Design review of an antibody Fv against an Enterococcus sigma-70 region 4 protein

A tyrosine in a short loop between helices is the most distinctive residue of this site on the target, an RNA polymerase sigma-70 region 4 domain-containing protein from Enterococcus.

Target sequence: MDQRVEKLEKERKEIIQLIDKFNGLNQRILKLKYVEGLTLESIAEETGYSYSYIKSKHAELMRIINFTKKV

Starting Fv: VH: QVQLVQSGAEVKKPGASVKVSCKASGYTFTDNQIHWVRQAPGQGLEWMGTINPDVGFTNYAQKFQGRVSMTRDTSTSTVYMELSSLRYEDTAVYYCARRPLSTRLSSSAGLYHYLDYWGQGTLVTVSS VL: QSVLTQPASVSGSPGQSITISCTGTSSDIRLIERLSWYQQHPGKAPKLMIYEVSKRASGVSSRFSGSKSGNTASLTISGLQAEDEADYYCFSFISKTNQVFGGGTKLTVL

Predicted starting complex, target first:
């Protein structure tokens, strides 16, 4: 349990460090999810996009962030 | 110098449809929502719905579901609101108004729950 | 009836302070926390005055202030002037399909 919390907090901090490299909707999704702690469903609510669209954009952002870490 | 300029007044018969335009200038069209709000003569403001012009997603108040349609044309920075099956009680001034969505303003997380710029209003009269 | 209740009218004399209330009928905490105030003169579009309960919009006089207590938001106008005579609406962004104006308050300057 403590290890799972530590892993999630480390991942959150890594994403926060990268937020400023994004703009527009991409940056807003990252800020709302990782700084403000909103769910993807709440983010769709706040931004007026569909949940499926926000979920897809978030998955794309995570793929980009994970690729950057490998390089 | 944000501006929202609406189409002119309309007179329609019951059962017809009306389509009102709202042309935006002075900001990035796709970074902001457009809301539609109406006001019957001598009455208060009534929220109708929103369009997110980036991809054209819409959200409508329950009262207008099935009768309202909002669209946009990104090449002209214009939003349209169409209300069908008009009744006498649809006589109102129809406003478009902007809700910011951009993170360019450095408020905490960029959450904006206000309508900062409004169009001049479009009177729609439903009369036989 | 709106889920945001405002008095139908308020009045005051020049130089006085007046307060317009906006009371939520729902327990949804977002109702008050996401509240903004609009001024509307006859024949004109509404103008944003206060957002996020208490933040003044750009160019709005410091005579206008907003506050909350419990389930009630308040707009206070100090140093009342003739041009403050208008209708005032509160508005809350509850969700993408549920956004609501209060019924409006007519302010008369005597």
């Amino acid at each position: 349990m403590d290890q799972r919390v530590e892993k999630l907090e480390k991942e959150r901090k890594e994403i926060i460090q990268l937020i400023d490299k994004f703009n527009g909707l991409n940056q807003r999704i990252l800020k709302l999810k990782y700084v403000e702690g909103l769910t993807l469903e709440s983010i769709a609510e706040e931004t007026g996009y569909s949940y499926s669209y926000i979920k897809s954009k978030h998955a794309e952002l995570m793929r980009i962030i994970n690729f950057t870490k490998k390089v | 110098q944000v501006q929202l300029v609406q189409s002119g007044a309309e007179v329609k018969k019951p059962g017809a449809s009306v389509k009102v335009s709202c042309k935006a200038s002075g900001y990035t069209f796709t970074d902001n929502q457009i809301h539609w709000v109406r006001q019957a003569p001598g009455q208060g403001l009534e929220w109708m719905g929103t369009i997110n012009p980036d991809v054209g997603f819409t959200n409508y108040a329950q009262k207008f579901q099935g009768r309202v349609s909002m669209t946009r044309d990104t090449s002209t920075s214009t939003v349209y609101m169409e209300l069908s099956s008009l009744r006498y009680e649809d006589t109102a001034v129809y406003y478009c108004a902007r809700r910011p969505l951009s993170t360019r303003l450095s408020s905490s997380a960029g959450l904006y729950h206000y309508l900062d710029y409004w169009g001049q209003g479009t009177l729609v009269t439903v009369s036989s | 009836q709106s889920v945001l209740t405002q008095p139908a009218s308020v009045s005051g004399s020049p130089g006085q302070s007046i307060t317009i209330s906006c009371t939520g009928t729902s327990s949804d905490i977002r109702l008050i926390e996401r509240l903004s105030w609009y001024q509307q003169h006859p024949g004109k579009a509404p103008k944003l005055m206060i957002y996020e309960v208490s933040k003044r919009a750009s160019g709005v006089s410091s005579r206008f202030s907003g506050s909350k207590s419990g389930n009630t938001a308040s707009l206070t106008i100090s140093g009342l002037q003739a041009e403050d005579e208008a209708d005032y609406y509160c508005f809350s962004f509850i969700s993408k399909t549920n956004q609501v104006f209060g019924g409006g308050t007519k302010l008369t300057v005597l």

All structures and binding effects here are computed, not measured, and may be mistaken. Numbering is sequential along each chain. Binder residues are marked heavy or light, and all others are the target's. Each trial is compared with the baseline, the best design so far. The first baseline is the starting Fv, which has no reliable pose on the target.

In trial 1, the binder with heavy R99K/A109W is predicted to be a hit comparable to the baseline. Both substitutions lie in CDR-H3, one keeping a positive charge and the other adding a large ring. Neither design is placed reliably, so there are no contacts to interpret, and the baseline stays.

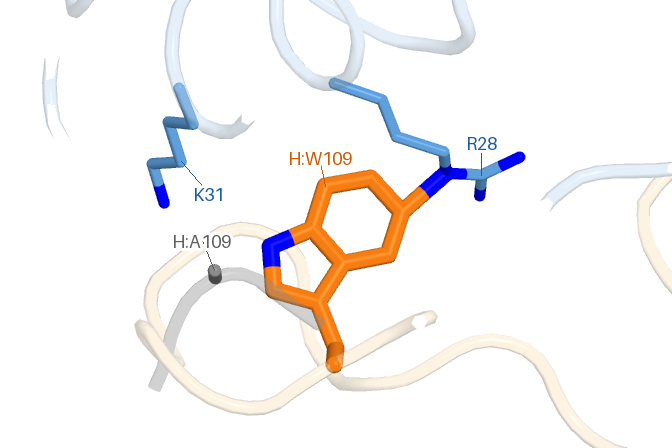
Heavy A109W near target Arg28 and Lys31, with the old binder laid onto the new pose, the old side chain gray, the new one orange and target residues blue. Only one of the repeated predictions is pictured each time, with dashes for its possible hydrogen bonds; a bond that most other predictions lack is treated as absent in the text.

In trial 2, heavy N52M/H113F is classed as strongly affinity-enhancing in the prediction. A defined pose appears, with heavy Met52 in CDR-H2 lying against target Gly48 and the loop tyrosine, Tyr49, and heavy Phe113 in CDR-H3 against Glu46. Flexible, nonpolar methionine plausibly suits a surface made of a glycine and an aromatic ring, although either substitution could be responsible. Both enter the baseline.

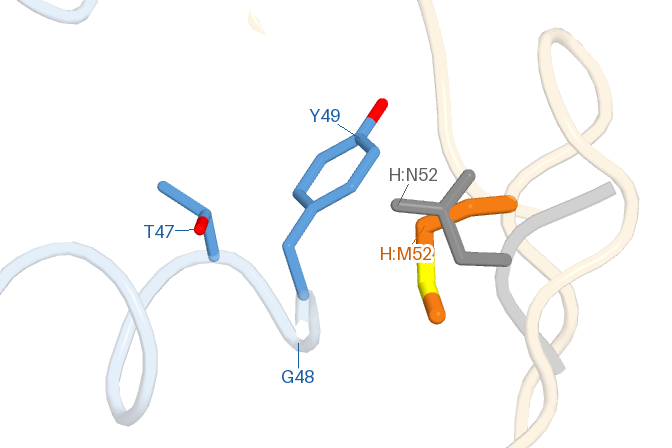
Heavy N52M with target Thr47, Gly48 and Tyr49.

In trial 3, upon heavy S102D/A109G and light K96G, the complex is predicted to form far less readily. In the baseline, light Lys96 in CDR-L3 rests on target Glu45 and Gly48, hydrogen bonds through its backbone to Glu45, and bonds to the backbone of Tyr49. Heavy Ser102 only grazes Arg28, as heavy Ala109 does Leu32 and Glu36. The variant has no dependable pose and is dropped. Removing the lysine side chain is one plausible cause, and the new acid in CDR-H3 is another.

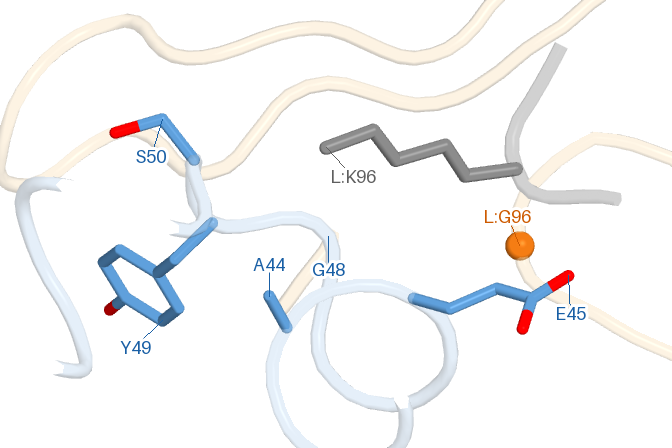
Light K96G with target Glu45, Gly48 and Tyr49.

In trial 4, the binder with heavy R104K/L105Y/G110E is a far weaker predicted hit than the baseline. The original CDR-H3 contacts are faint, with heavy Arg104 and Leu105 near target Lys31 and heavy Gly110 near Leu32 and Glu36, yet the variant cannot be placed with confidence. Glutamate in place of glycine may restrict the loop or repel Glu36, but it is not tested alone. None of these is kept.

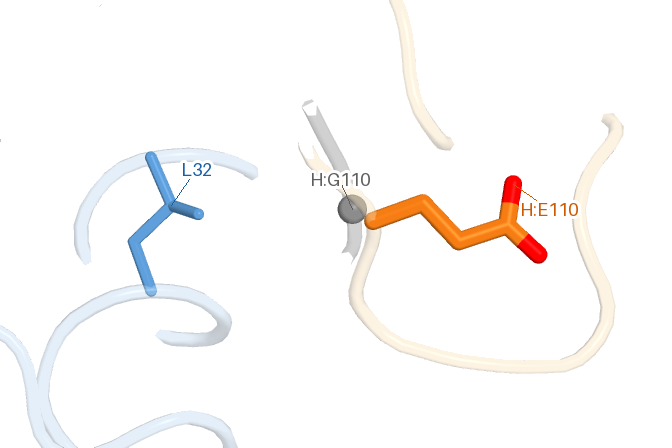
Heavy G110E with target Leu32.

In trial 5, heavy R104T with light R34I/F93S is computed to be strongly affinity-reducing. Light Arg34 in CDR-L1 originally forms a salt bridge with target Glu46, light Phe93 in CDR-L3 covers Glu45 and Glu46, and heavy Arg104 merely skims Lys31. The pose becomes uncertain, perhaps because the glutamate pair loses a countercharge and an aromatic cover at once. The baseline stands.

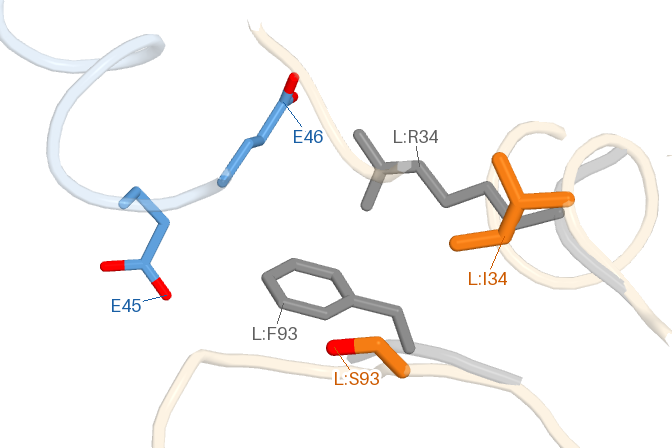
Light R34I/F93S laid onto the earlier pose, with target Glu45 and Glu46.

In trial 6, upon heavy N59Q/R99S and light K96R, the complex is expected to form much less readily. Each original residue hydrogen bonds to the target's backbone: heavy Asn59 in CDR-H2 at Gly48, heavy Arg99 in CDR-H3 at Glu46, and light Lys96 at Tyr49. No trustworthy pose remains, and the set is discarded. Such bonds depend on reach and angle, so even the conservative substitutions may contribute.

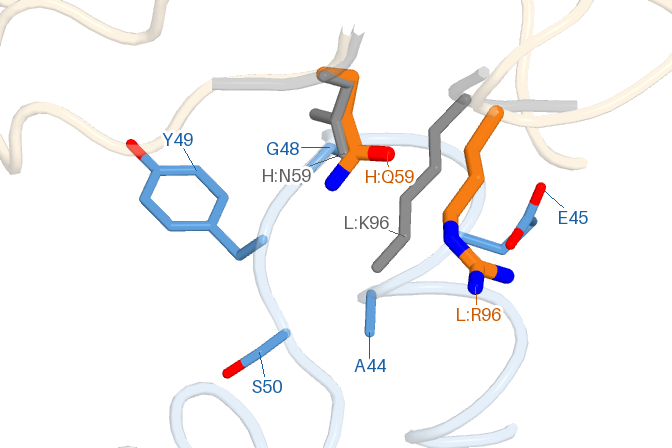
Light K96R and heavy N59Q laid onto the earlier pose, with target Glu45, Gly48 and Tyr49.

In trial 7, heavy D54Y/L111T gives a far weaker hit than the baseline in the prediction. Heavy Asp54 in CDR-H2 sits against target Tyr49 and hydrogen bonds to it, while heavy Leu111 in CDR-H3 lies on Leu32 and Glu46. The variant lacks a settled pose and is set aside. Tyrosine may be too long to reproduce the aspartate's bond, and threonine offers less nonpolar surface than leucine.

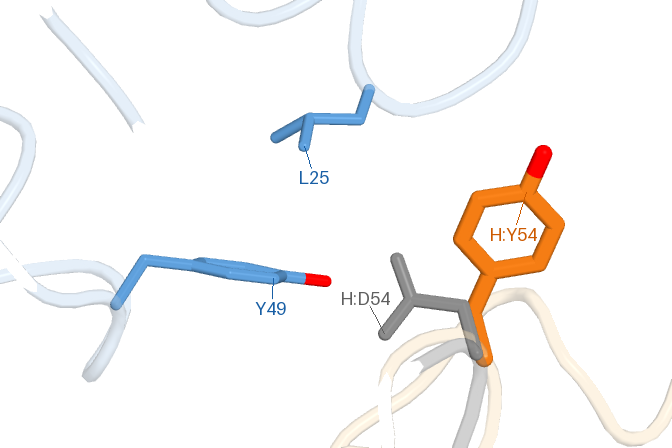
Heavy D54Y laid onto the earlier pose, with target Leu25 and Tyr49.

In trial 8, the predicted classification of heavy R104K/A109F with light S95N is affinity-reducing. Heavy Lys104 gives up the faint contact with target Lys31. Heavy Phe109 only brushes Leu32 and Glu36, as alanine does, and light Asn95 in CDR-L3 is as marginal at Glu45 as serine. Elsewhere, light Phe93 loses its packing against Glu45, so the added bulk may disturb the fit while gaining nothing. The baseline is retained.

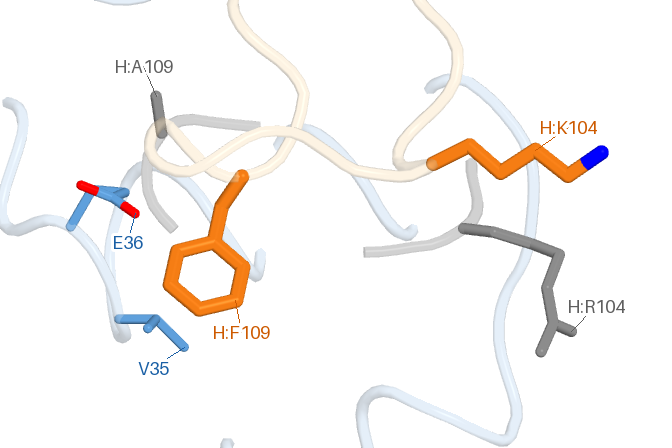
Heavy R104K/A109F with target Val35 and Glu36, the old binder laid onto the new pose.

In trial 9, upon heavy A109G alone, the complex is predicted to form more readily. Alanine's slight contacts with target Leu32 and Glu36 become equally slight ones with Glu36 and Leu38, which does not explain the gain. Glycine may let CDR-H3 bend more comfortably. The substitution joins the baseline, and the loss in trial 3 now points to its companions there.

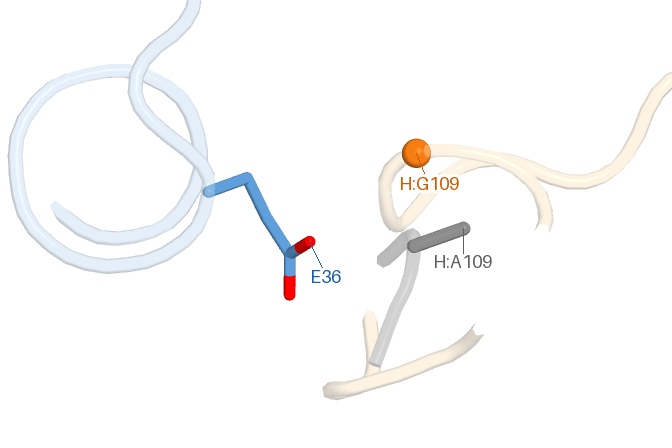
Heavy A109G with target Glu36.

In trial 10, the binder with heavy L101V/S102I/S106N is modelled as a hit on a par with the baseline. Within CDR-H3, heavy Val101 keeps its backbone bond to target Arg28 but moves its packing from Arg28 to Thr47. Heavy Ile102 settles on Gly24 and Leu25, where serine only grazes Arg28, and heavy Asn106 trades a faint contact with Glu36 for one with Lys31. Meanwhile heavy Val55 comes off Tyr49 and light Lys96 off Gly48. Gains and losses appear to cancel, and the baseline stays.

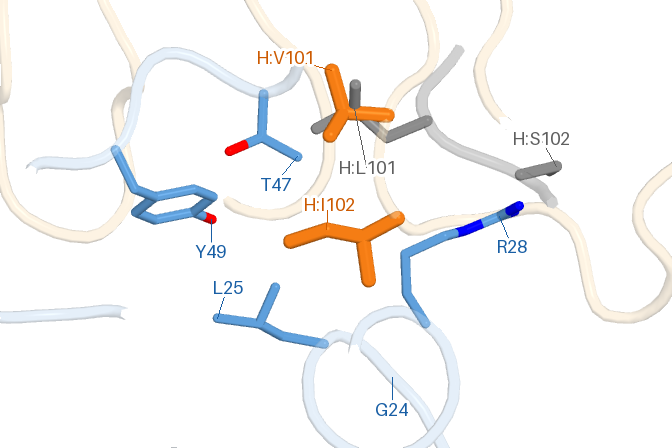
Heavy L101V/S102I with target Gly24, Leu25, Arg28 and Thr47.

In trial 11, heavy F57E/L115F with light R34Y is predicted to be affinity-enhancing. Heavy Phe57 in CDR-H2 lies against target Tyr49 and Tyr53, whereas the glutamate just reaches Ser50. Light Tyr34 replaces the salt bridge to Glu46 with packing, and heavy position 115 in CDR-H3 has no lasting target contact before or after.

The pose also shifts. Heavy Arg99 gains a salt bridge to Glu46 while approaching the like charge of Arg28, and heavy Asp31 meets Gly24. Heavy Leu111 leaves Leu32 and Glu46, and heavy Phe113 leaves Glu46. The benefit may come from this rearrangement, with no single substitution identifiable as its cause. All three are carried forward.

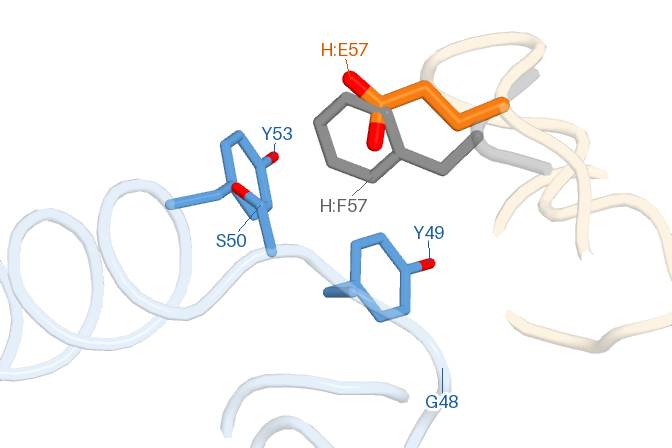
Heavy F57E with target Tyr49, Ser50 and Tyr53.

In trial 12, upon heavy S102G, the complex is expected to form about as readily. In the shifted pose, heavy Ser102 nestles against target Asn23, Gly24 and Gln27 and hydrogen bonds to the Gly24 backbone. Glycine keeps only glancing contact with Gly24 and Gln27, which suggests that the serine's interactions bring little net benefit. The baseline keeps serine.

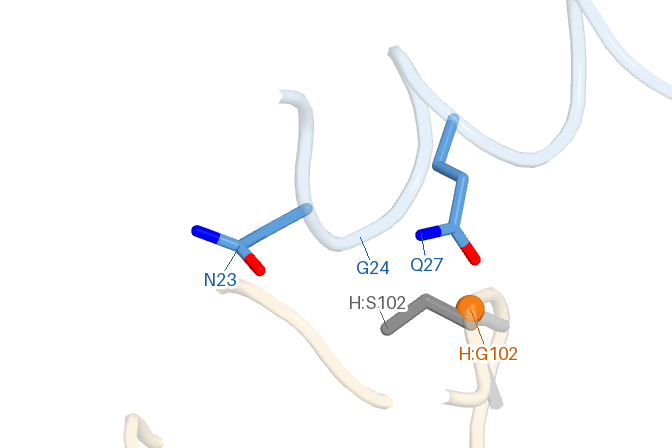
Heavy S102G with target Asn23, Gly24 and Gln27.

In trial 13, the binder with heavy S102E and light R30L is a far weaker predicted hit. Heavy Ser102 starts out against target Asn23, Gly24 and Gln27, while light Arg30 in CDR-L1 scarcely meets Leu38 and Ser42. The variant has no reliable placement and is dropped. Both acids tried at heavy 102 accompany loss of the pose, whereas glycine and isoleucine are tolerated. A negative charge may be costly to bury there or be repelled by target Asp20, though neither acid is tested alone.

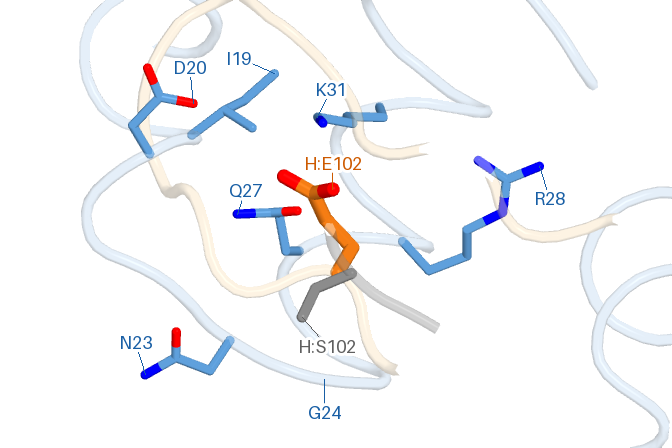
Heavy S102E laid onto the earlier pose, with target Asp20, Asn23, Gly24, Gln27 and Arg28.

In trial 14, heavy L111A/Y112F is computed to be strongly affinity-reducing. Heavy Leu111 now rests on target Glu36, while alanine only skims Leu32 and Glu46. Heavy Phe112 preserves the tyrosine's packing and backbone bond with Arg28 but has no hydroxyl for the side-chain hydrogen bond. Heavy Gly110 also loses its backbone bond to Glu36, and light Tyr34 its packing on Glu46. One or both original side chains probably help seat CDR-H3, and both are retained.

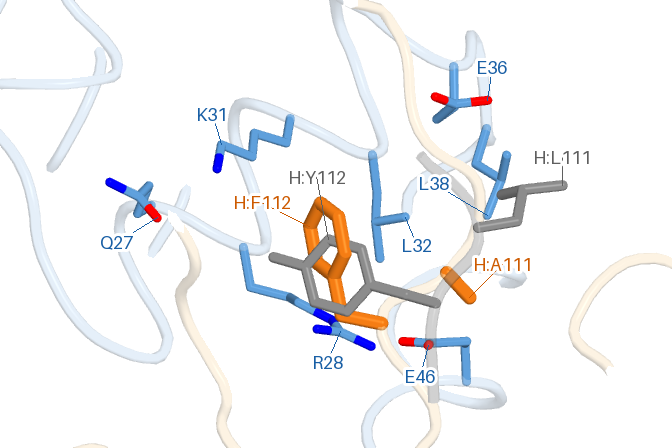
Heavy L111A/Y112F with target Arg28, Leu32, Glu36 and Glu46.

In trial 15, upon heavy L105V, the complex is predicted to form about as readily as before. Heavy Leu105 hardly reaches target Asp20 and Lys31, and the shorter valine makes no persistent contact, so there seems little to lose. The baseline is unchanged.

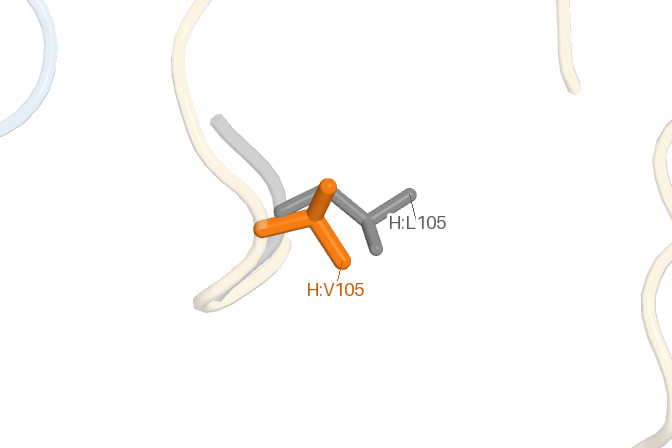
Heavy L105V, with no target residue close enough to be drawn.

The best design overall comes from trial 11 and carries heavy N52M/F57E/A109G/H113F/L115F and light R34Y. It is predicted to bind far better than the start, with moderate confidence in the modelled interface.

Final Fv: VH: QVQLVQSGAEVKKPGASVKVSCKASGYTFTDNQIHWVRQAPGQGLEWMGTIMPDVGETNYAQKFQGRVSMTRDTSTSTVYMELSSLRYEDTAVYYCARRPLSTRLSSSGGLYFYFDYWGQGTLVTVSS VL: QSVLTQPASVSGSPGQSITISCTGTSSDIRLIEYLSWYQQHPGKAPKLMIYEVSKRASGVSSRFSGSKSGNTASLTISGLQAEDEADYYCFSFISKTNQVFGGGTKLTVL

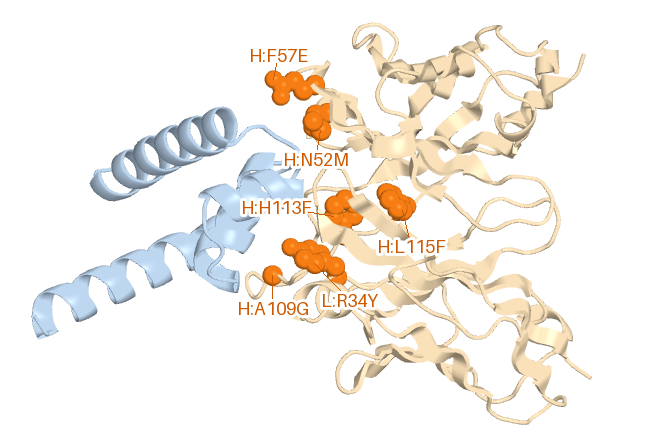
The whole final complex, with the target pale blue, the binder pale orange and side chains that differ from the start as orange spheres.

The predictions favor a binder that covers the target from Glu45 to Tyr49 with close packing and polar groups of suitable reach. Heavy Met52 and Val55 supply nonpolar surface at Tyr49, and heavy Asp54 hydrogen bonds to it. Heavy Gln33, Asn59 and Arg99 and light Lys96 bond to the backbone of this stretch. Target Glu46 takes aromatic cover from light Tyr34 and Phe93 and a countercharge from heavy Arg99. Toward target Arg28 and Glu36, the favored CDR-H3 has glycines at heavy 109 and 110, leucine at 111 and tyrosine at 112.

The predictions tolerate a smaller neutral residue at heavy 102 or 105. They argue against acids at heavy 102 and 110, bulk at heavy 54 and 109, trimming heavy 111 and 112 or light 93, and resizing the side chains at heavy 59, heavy 99 and light 96. These cautions rest on combined substitutions, and glycine at heavy 109 is the only predicted gain traced to a single change.